# Designing a nanobody against a ribosome-associated heat shock protein

The target is the Sphingomonadales ribosome-associated heat shock protein implicated in recycling the 50S subunit.

Target sequence: MRLDRLLVYLRLARTRSRACAFIEEGHIRLNGRHVRRAKEEIGIGDILVLPWGDGVRIIEILSLPDRRGPPGMARSHYRELDRSAQSAIAPNQTDD

Starting nanobody, numbered sequentially along its chain: QVQLVESGGGSVQPGESLRLSCQASGRGVSILRTAWYRQAPGKQRELVARITISDITKYGDSAWGRFTISRDNTRNTVYLQMTSLNVEDTAVYYCNGEAWDERVPGGWVSYWGRGTQVTVSS

Predicted structure:
Amino acid sequence: MRLDRLLVYLRLARTRSRACAFIEEGHIRLNGRHVRRAKEEIGIGDILVLPWGDGVRIIEILSLPDRRGPPGMARSHYRELDRSAQSAIAPNQTDD
Amino acid sequence: QVQLVESGGGSVQPGESLRLSCQASGRGVSILRTAWYRQAPGKQRELVARITISDITKYGDSAWGRFTISRDNTRNTVYLQMTSLNVEDTAVYYCNGEAWDERVPGGWVSYWGRGTQVTVSS
Repeated sequence: MRLDRLLVYLRLARTRSRACAFIEEGHIRLNGRHVRRAKEEIGIGDILVLPWGDGVRIIEILSLPDRRGPPGMARSHYRELDRSAQSAIAPNQTDD
Repeated sequence: QVQLVESGGGSVQPGESLRLSCQASGRGVSILRTAWYRQAPGKQRELVARITISDITKYGDSAWGRFTISRDNTRNTVYLQMTSLNVEDTAVYYCNGEAWDERVPGGWVSYWGRGTQVTVSS
């Protein structure tokens, strides 16, 4: 699914034009890689890092939306992660 | 930082099974994706399987129908169950973990294990 359409359907950008501008700034990461193309292909299990306010939002795509739905439906398509979120391998806190 | 330690490799005969383990240890960085790669002599490293923090999996062509990736959060371990092994599966198998770490310039960090040898021979 195209990244520009995905951002609109997830309500992470209001319009396709704003989504394209956001992507073209080059600060969005897809699975660690910076992306600049609005046509960038996004699939299930991909991880996006989005500049947001003073920091970032980290989201994993759980399913692909087929339309711009209500806010609750939009949020159901992704999982928001934070730096303390459990991984596929849960990290140890420290060795001390 | 984070260390990834592979285990479970060894020598087996065609048709047999092995289970590889990748255990993470170190300071509290959440690993978002864990993958198994392999590299046979004279070949490029290739993806075998990947699992995300939400248990979403992807398999490379070489793993199709024979390998299963899974994770156990209580043991900080990701497994690769390999069945119906054949000679073409002989390779070094590497664990890869990818994380976001705000303390690192650029934020995105990739960790690699040292690898574990799998040998399939008659």

All structures and outcomes here are computer predictions, and none is measured in a laboratory.

## CDR1 and its CDR2 neighbors

What does R27Y/T34I, in CDR1, do to the starting design?

Predicted binding is greatly reduced. Neither Arg27 nor Thr34 of the binder holds a steady contact with the target, and the new design cannot be placed reliably, so contacts do not explain the loss. The starting sequence remains the template, the best design so far, on which each new one is built.

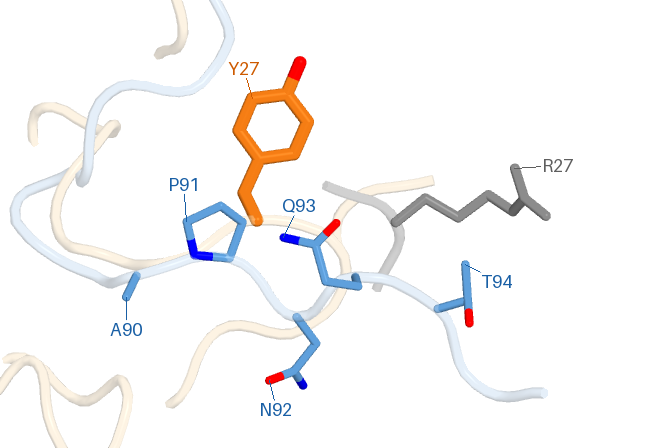
R27Y is overlaid on the template's pose near target Pro91, Asn92 and Gln93, with the old side chain gray, the new one orange and target residues blue. Each close-up shows one of several predicted models, with close polar atoms joined by dashes; the text counts only contacts that most of the models share.

What happens when G26Y/G28S replaces two CDR1 glycines?

Predicted binding is essentially unchanged, and the template stays. Binder Gly26 has no lasting partner, and Gly28 only grazes target Pro91. The pose shifts, but neither new side chain settles against the target, which may be why they add nothing.

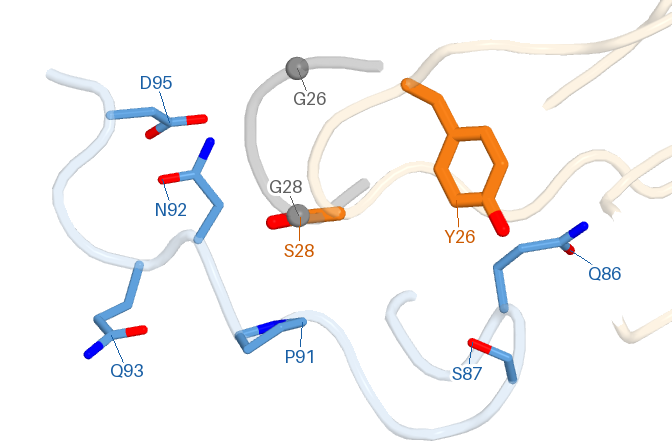
G26Y/G28S is shown with target Gln86, Ser87, Pro91 and Gln93.

How does L32F/I56R, spanning CDR1 and CDR2, fare?

Predicted affinity falls sharply, and the pair is dropped. In the template, binder Leu32 rests against target Ile47, while binder Ile56 nestles against target Ile44, Gly45 and Leu62. No dependable pose emerges afterward. These largely nonpolar patches may suit aliphatic side chains better than a bulky ring or a charge, though either replacement could be responsible.

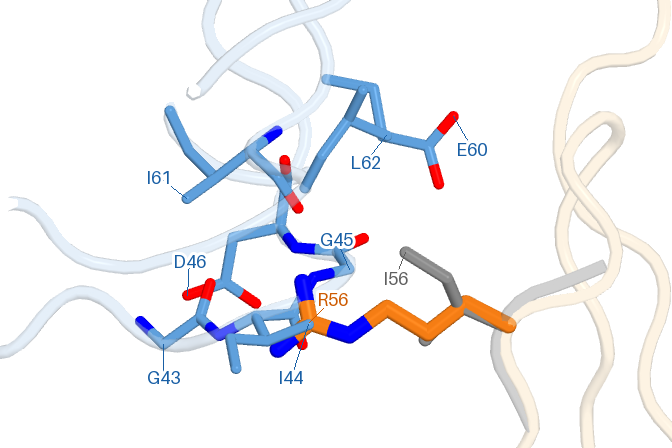
I56R is overlaid on the template's pose beside target Ile44, Gly45 and Leu62.

What follows from S30D/R33T in CDR1?

Predicted binding is improved, and this design becomes the template. Binder Ser30 brushes target Ser87 and Pro91, whereas Asp30 brushes target Gln86. Binder Thr33 keeps the old arginine's packing against target Ile47 but gives up its contact and hydrogen bond with target Asn31.

As the pose shifts, binder Arg50 in CDR2 gains hydrogen bonds to target Asn31 and the Gly45 backbone, while binder Ile53 loses its packing against target Leu81. Shortening one arginine plausibly makes room for the other, although neither replacement is tested alone.

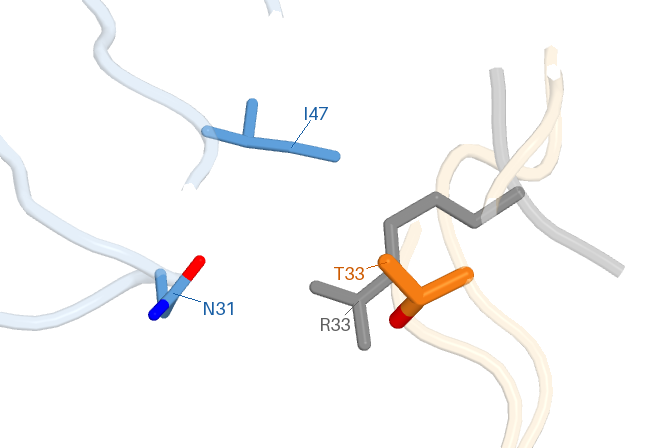
R33T is shown with target Asn31 and Ile47.

## CDR3 and the polar contacts

Where does R50N/E102Y, in CDR2 and CDR3, leave the design?

It is predicted to impair binding severely, so the template stands. Beforehand, binder Arg50 makes the hydrogen bonds just described, and binder Glu102 forms a salt bridge with target Arg83. The new complex is too uncertain to read. Asparagine lacks arginine's reach and tyrosine lacks glutamate's charge, so either could account for the loss.

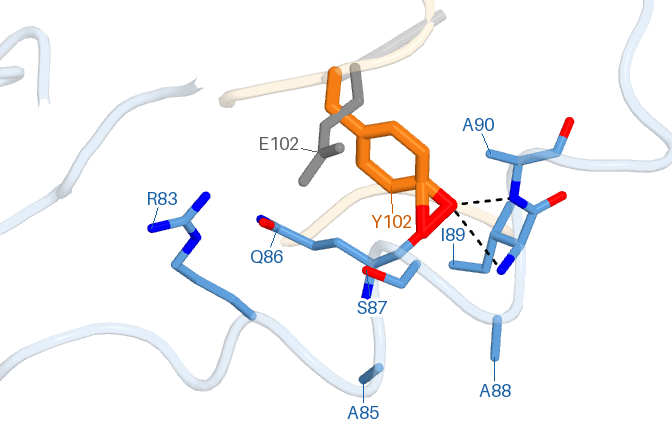
E102Y is shown with the target stretch from Ala85 to Ala90 and with Arg83.

What if W100R/G106K puts two positive charges into CDR3?

Predicted affinity decreases steeply, and neither is kept. Binder Trp100 covers Val49, Val56 and Ile58 on the target's strands, and the backbone of binder Gly106 hydrogen-bonds to target Arg29. The design finds no trustworthy placement. Arginine is probably a poor cover for that hydrophobic patch, and lysine may be repelled by the target arginine.

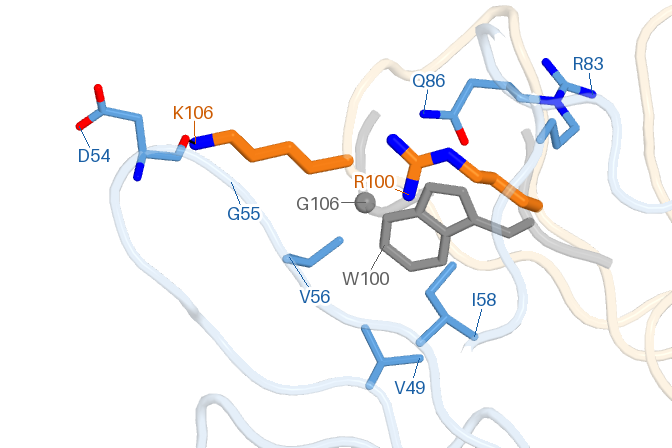
W100R/G106K is shown with target Val49, Val56, Ile58 and Arg83.

## Around target Ile47 and Glu60

How does CDR1 respond to G28Y/L32M?

The template is retained, because predicted binding is much reduced. Binder Gly28 skims target Gln86 and binder Leu32 lies against target Ile47, but their successors cannot be located with confidence. As with L32F, losing leucine's branched shape may matter, though a tyrosine in place of glycine could also distort the loop.

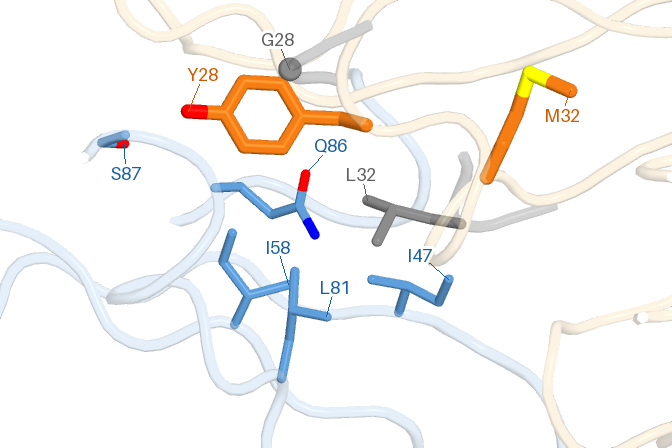
G28Y/L32M is overlaid on the template's pose with target Ile47, Ile58, Leu81 and Gln86.

What comes of T33Y/S54P, in CDR1 and CDR2?

Predicted affinity falls a long way, and the design is set aside. In the template, binder Thr33 touches target Ile47, and binder Ser54 hydrogen-bonds to target Glu60 and Arg79. With no reliable new pose, the reasons are inferred: tyrosine may crowd its site, while proline has neither a hydroxyl nor a backbone NH to donate a hydrogen bond.

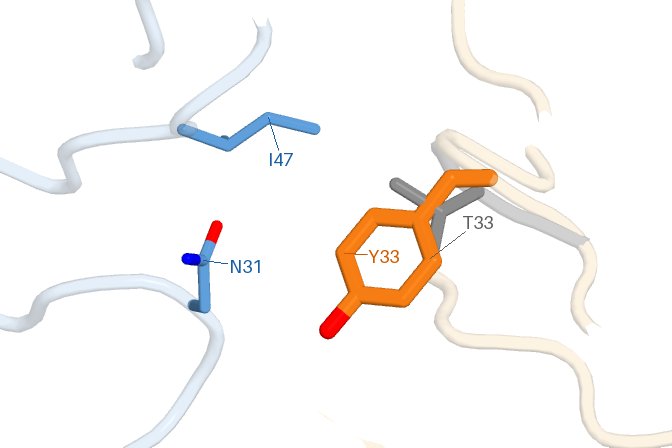
T33Y is overlaid on the template's pose beside target Asn31 and Ile47.

## Target Arg79 to Gln86 and the nearby strands

What is the effect of D30I/G106Y, in CDR1 and CDR3?

Predicted binding is reduced, leaving the template as it is. The pose shifts, and binder position 30 trades a faint touch on target Gln86 for packing against target Arg83 and Ala85. Binder Tyr106 preserves glycine's backbone hydrogen bond to target Arg29. These contacts do not explain the decline, and they show that added packing need not mean a better design.

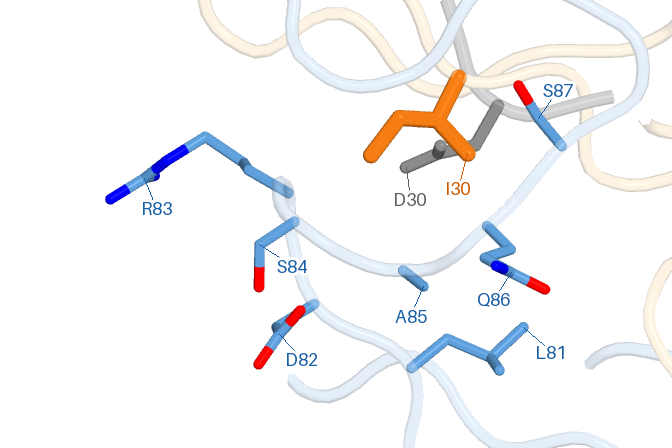
D30I is shown with target Leu81, Arg83, Ala85 and Gln86.

How does D30F/T52S, in CDR1 and CDR2, compare with the template?

Predicted affinity decreases greatly, and the pair is discarded. Binder Asp30 hardly reaches target Gln86, but binder Thr52 fits against target Gly45 and Glu60 and hydrogen-bonds to the latter. The new arrangement is unresolved. Serine keeps the hydroxyl but lacks threonine's methyl group, which may loosen that fit; alternatively, phenylalanine may be too large.

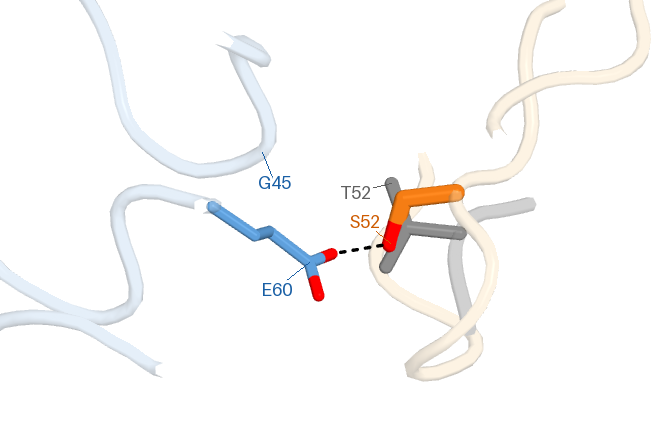
T52S is shown with target Gly45 and Glu60.

What does D30I/I53P do in the same two loops?

Predicted affinity rises, making this the new template. Where binder Asp30 grazes target Gln86, Ile30 sits against target Leu81, Asp82 and Arg83. Binder Ile53 only skims target Glu60, Arg79 and Leu81, whereas Pro53 makes a backbone hydrogen bond to Arg79 and leans on Leu81. The pose shifts, and binder Thr33 loses its packing against target Ile47.

Proline may hold CDR2 in a shape that presents its carbonyl, while both nonpolar side chains shelter the target leucine. Since D30I also appears with G106Y, where predicted binding is reduced, its companion seems to matter, and neither replacement here earns sole credit.

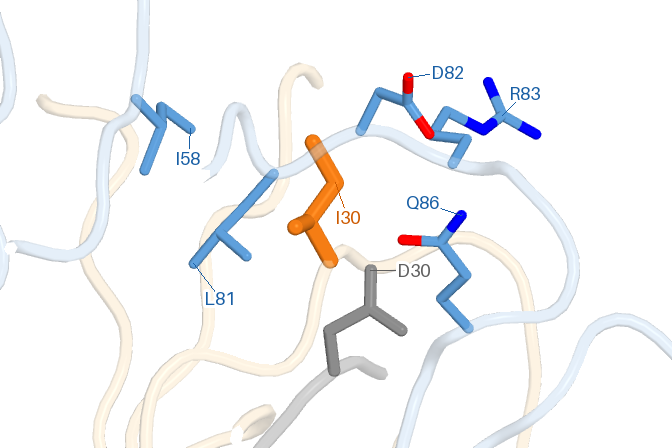
D30I is shown with target Leu81, Asp82 and Arg83.

What results from P53D/W100Y, in CDR2 and CDR3?

Predicted binding is strongly reduced, and the template holds. Binder Asp53 forms a salt bridge with target Arg79, in place of proline's backbone hydrogen bond and its packing against target Leu81. Binder Tyr100 still meets target Val56 and Ile58 and adds Arg83, but loses Val49. Elsewhere, binder Leu32 moves from target Ile47 to Leu81, and binder Ile30 leaves target Asp82. The salt bridge apparently cannot make up for the disturbed packing.

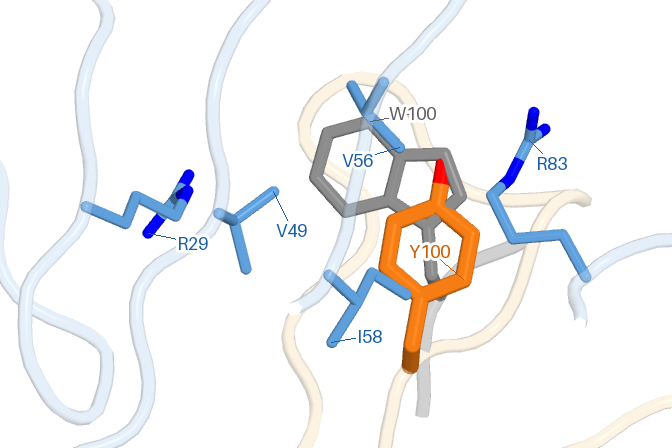
W100Y is shown with target Val49, Val56, Ile58 and Arg83.

How do the adjacent CDR2 replacements T52S/P53Y turn out?

They are predicted to impair binding heavily and are not carried forward. The template uses binder Thr52 against target Gly45 and Glu60, and binder Pro53 against target Arg79 and Leu81. The new design has no convincing docked position. T52S has now appeared twice with a large loss, which casts suspicion on it, but exchanging compact proline for tyrosine could suffice.

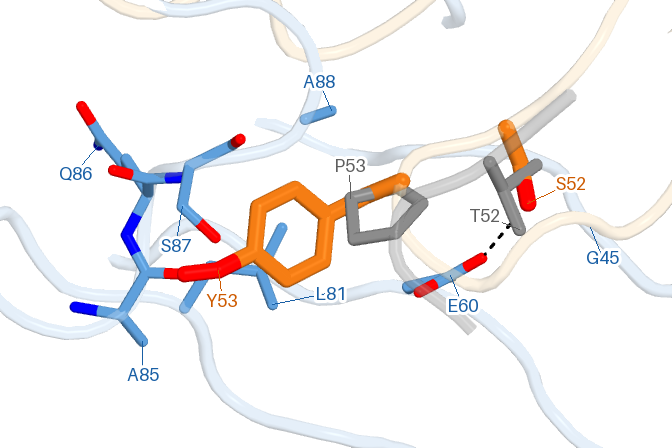
T52S/P53Y is shown with target Gly45, Glu60 and Leu81.

And what about P53S/W100L, in CDR2 and CDR3?

Predicted affinity falls far below that of the template, which is kept. Binder Pro53 engages target Arg79 and Leu81, and binder Trp100 spans target Val49, Val56 and Ile58; their replacements' contacts cannot be assigned. Serine may leave CDR2 too flexible, and leucine, though hydrophobic, may be too small for the patch that tryptophan covers.

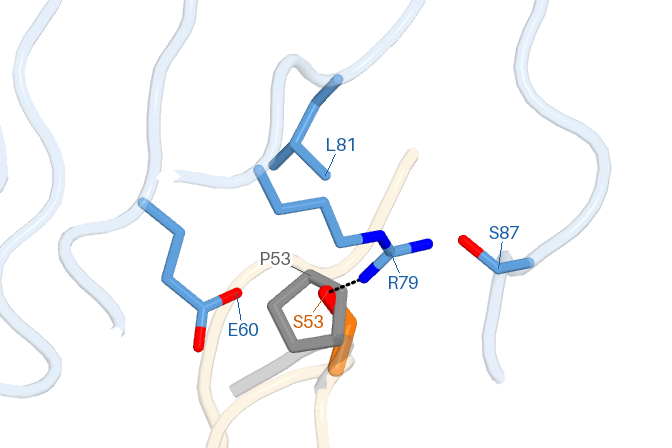
P53S is shown with target Glu60, Arg79 and Leu81.

## Target Asn31 and the C-terminal tail

What changes with R27V/R50Y, in CDR1 and CDR2?

Predicted affinity decreases, so both arginines stay. Binder Arg27 only brushes target Gln93 and Thr94, while binder Arg50 hydrogen-bonds to target Asn31 and the Gly45 backbone. Neither Val27 nor Tyr50 finds a stable partner. The missing hydrogen bonds are the likelier cause, since tyrosine cannot reproduce arginine's flexible reach and multiple donors.

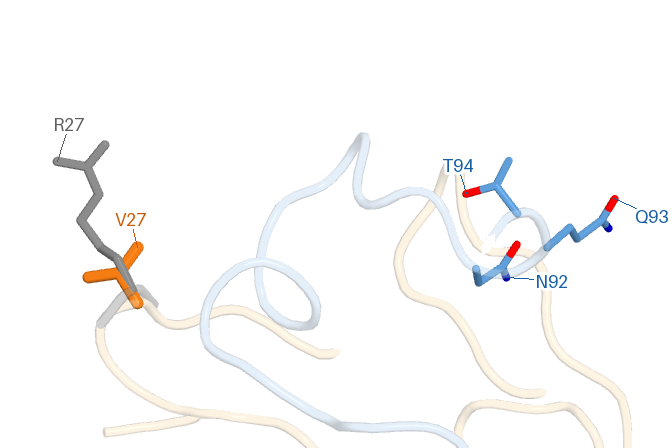
R27V is shown with target Asn92, Gln93 and Thr94.

What happens with the aromatic pair T34W/R50Y, also in CDR1 and CDR2?

Predicted binding is reduced by a wide margin, and the template remains. Binder Thr34 lies against target Ile89, but Trp34 makes no lasting contact, and Tyr50 again lacks arginine's hydrogen bonds. Binder Ile30 also loses target Leu81 and Asp82, while binder Pro53 picks up target Ile47. The loss exceeds that of R27V/R50Y, suggesting that tryptophan's bulk adds a disruption of its own.

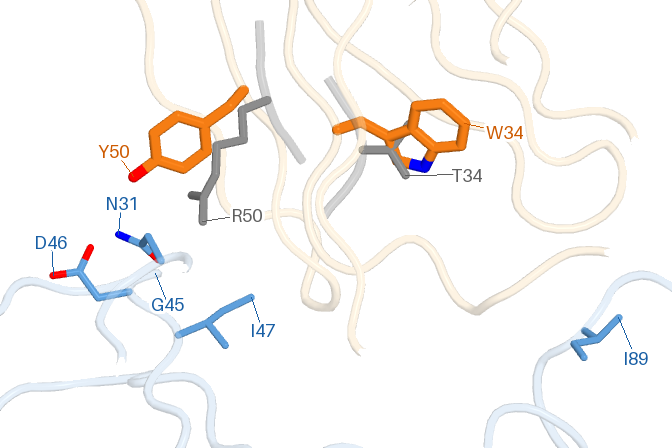
T34W/R50Y is shown with target Asn31, Gly45, Ile47 and Ile89.

## The whole interface

The best design comes from S30D/R33T followed by D30I/I53P. It differs from the start by S30I/R33T/I53P, its predicted binding is greatly improved, and its interface is modelled with confidence.

Final nanobody: QVQLVESGGGSVQPGESLRLSCQASGRGVIILTTAWYRQAPGKQRELVARITPSDITKYGDSAWGRFTISRDNTRNTVYLQMTSLNVEDTAVYYCNGEAWDERVPGGWVSYWGRGTQVTVSS

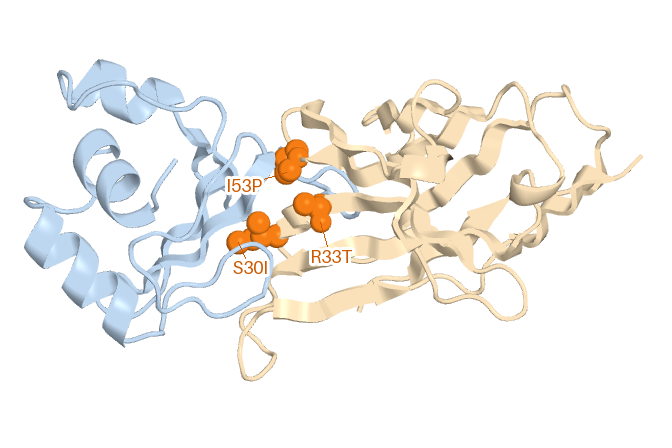
The final complex shows the target in pale blue and the binder in pale orange, with the S30I/R33T/I53P side chains as orange spheres.

The predictions favor a binder that covers the target's hydrophobic strands. Binder Trp100 lays a broad ring over target Val49, Val56 and Ile58, and binder Trp108, never varied, covers target Ile47, Val49 and the loop around Asn31. Aliphatic binder residues complete the fit: Leu32 on target Ile47, Ile56 near target Ile44 and Leu62, and Ile30 on target Leu81 to Arg83. Binder Ala24, Ile31, Thr34 and Asn76 gather around Ile89 in the target's tail.

They also favor a CDR2 rich in hydrogen bonds, with the long Arg50 reaching target Asn31 and Gly45, small hydroxyl side chains at Thr52 and Ser54 meeting target Glu60, and rigid Pro53 beside target Arg79 and Leu81. A small residue at binder position 33 seems to suit this arrangement.

The predictions disfavor designs that shrink or charge binder position 100, charge position 56, replace Leu32 or Gly106, put large rings at positions 33 or 34, or disturb those CDR2 hydrogen-bonding residues. Because replacements always come in pairs, each single-position preference remains an inference.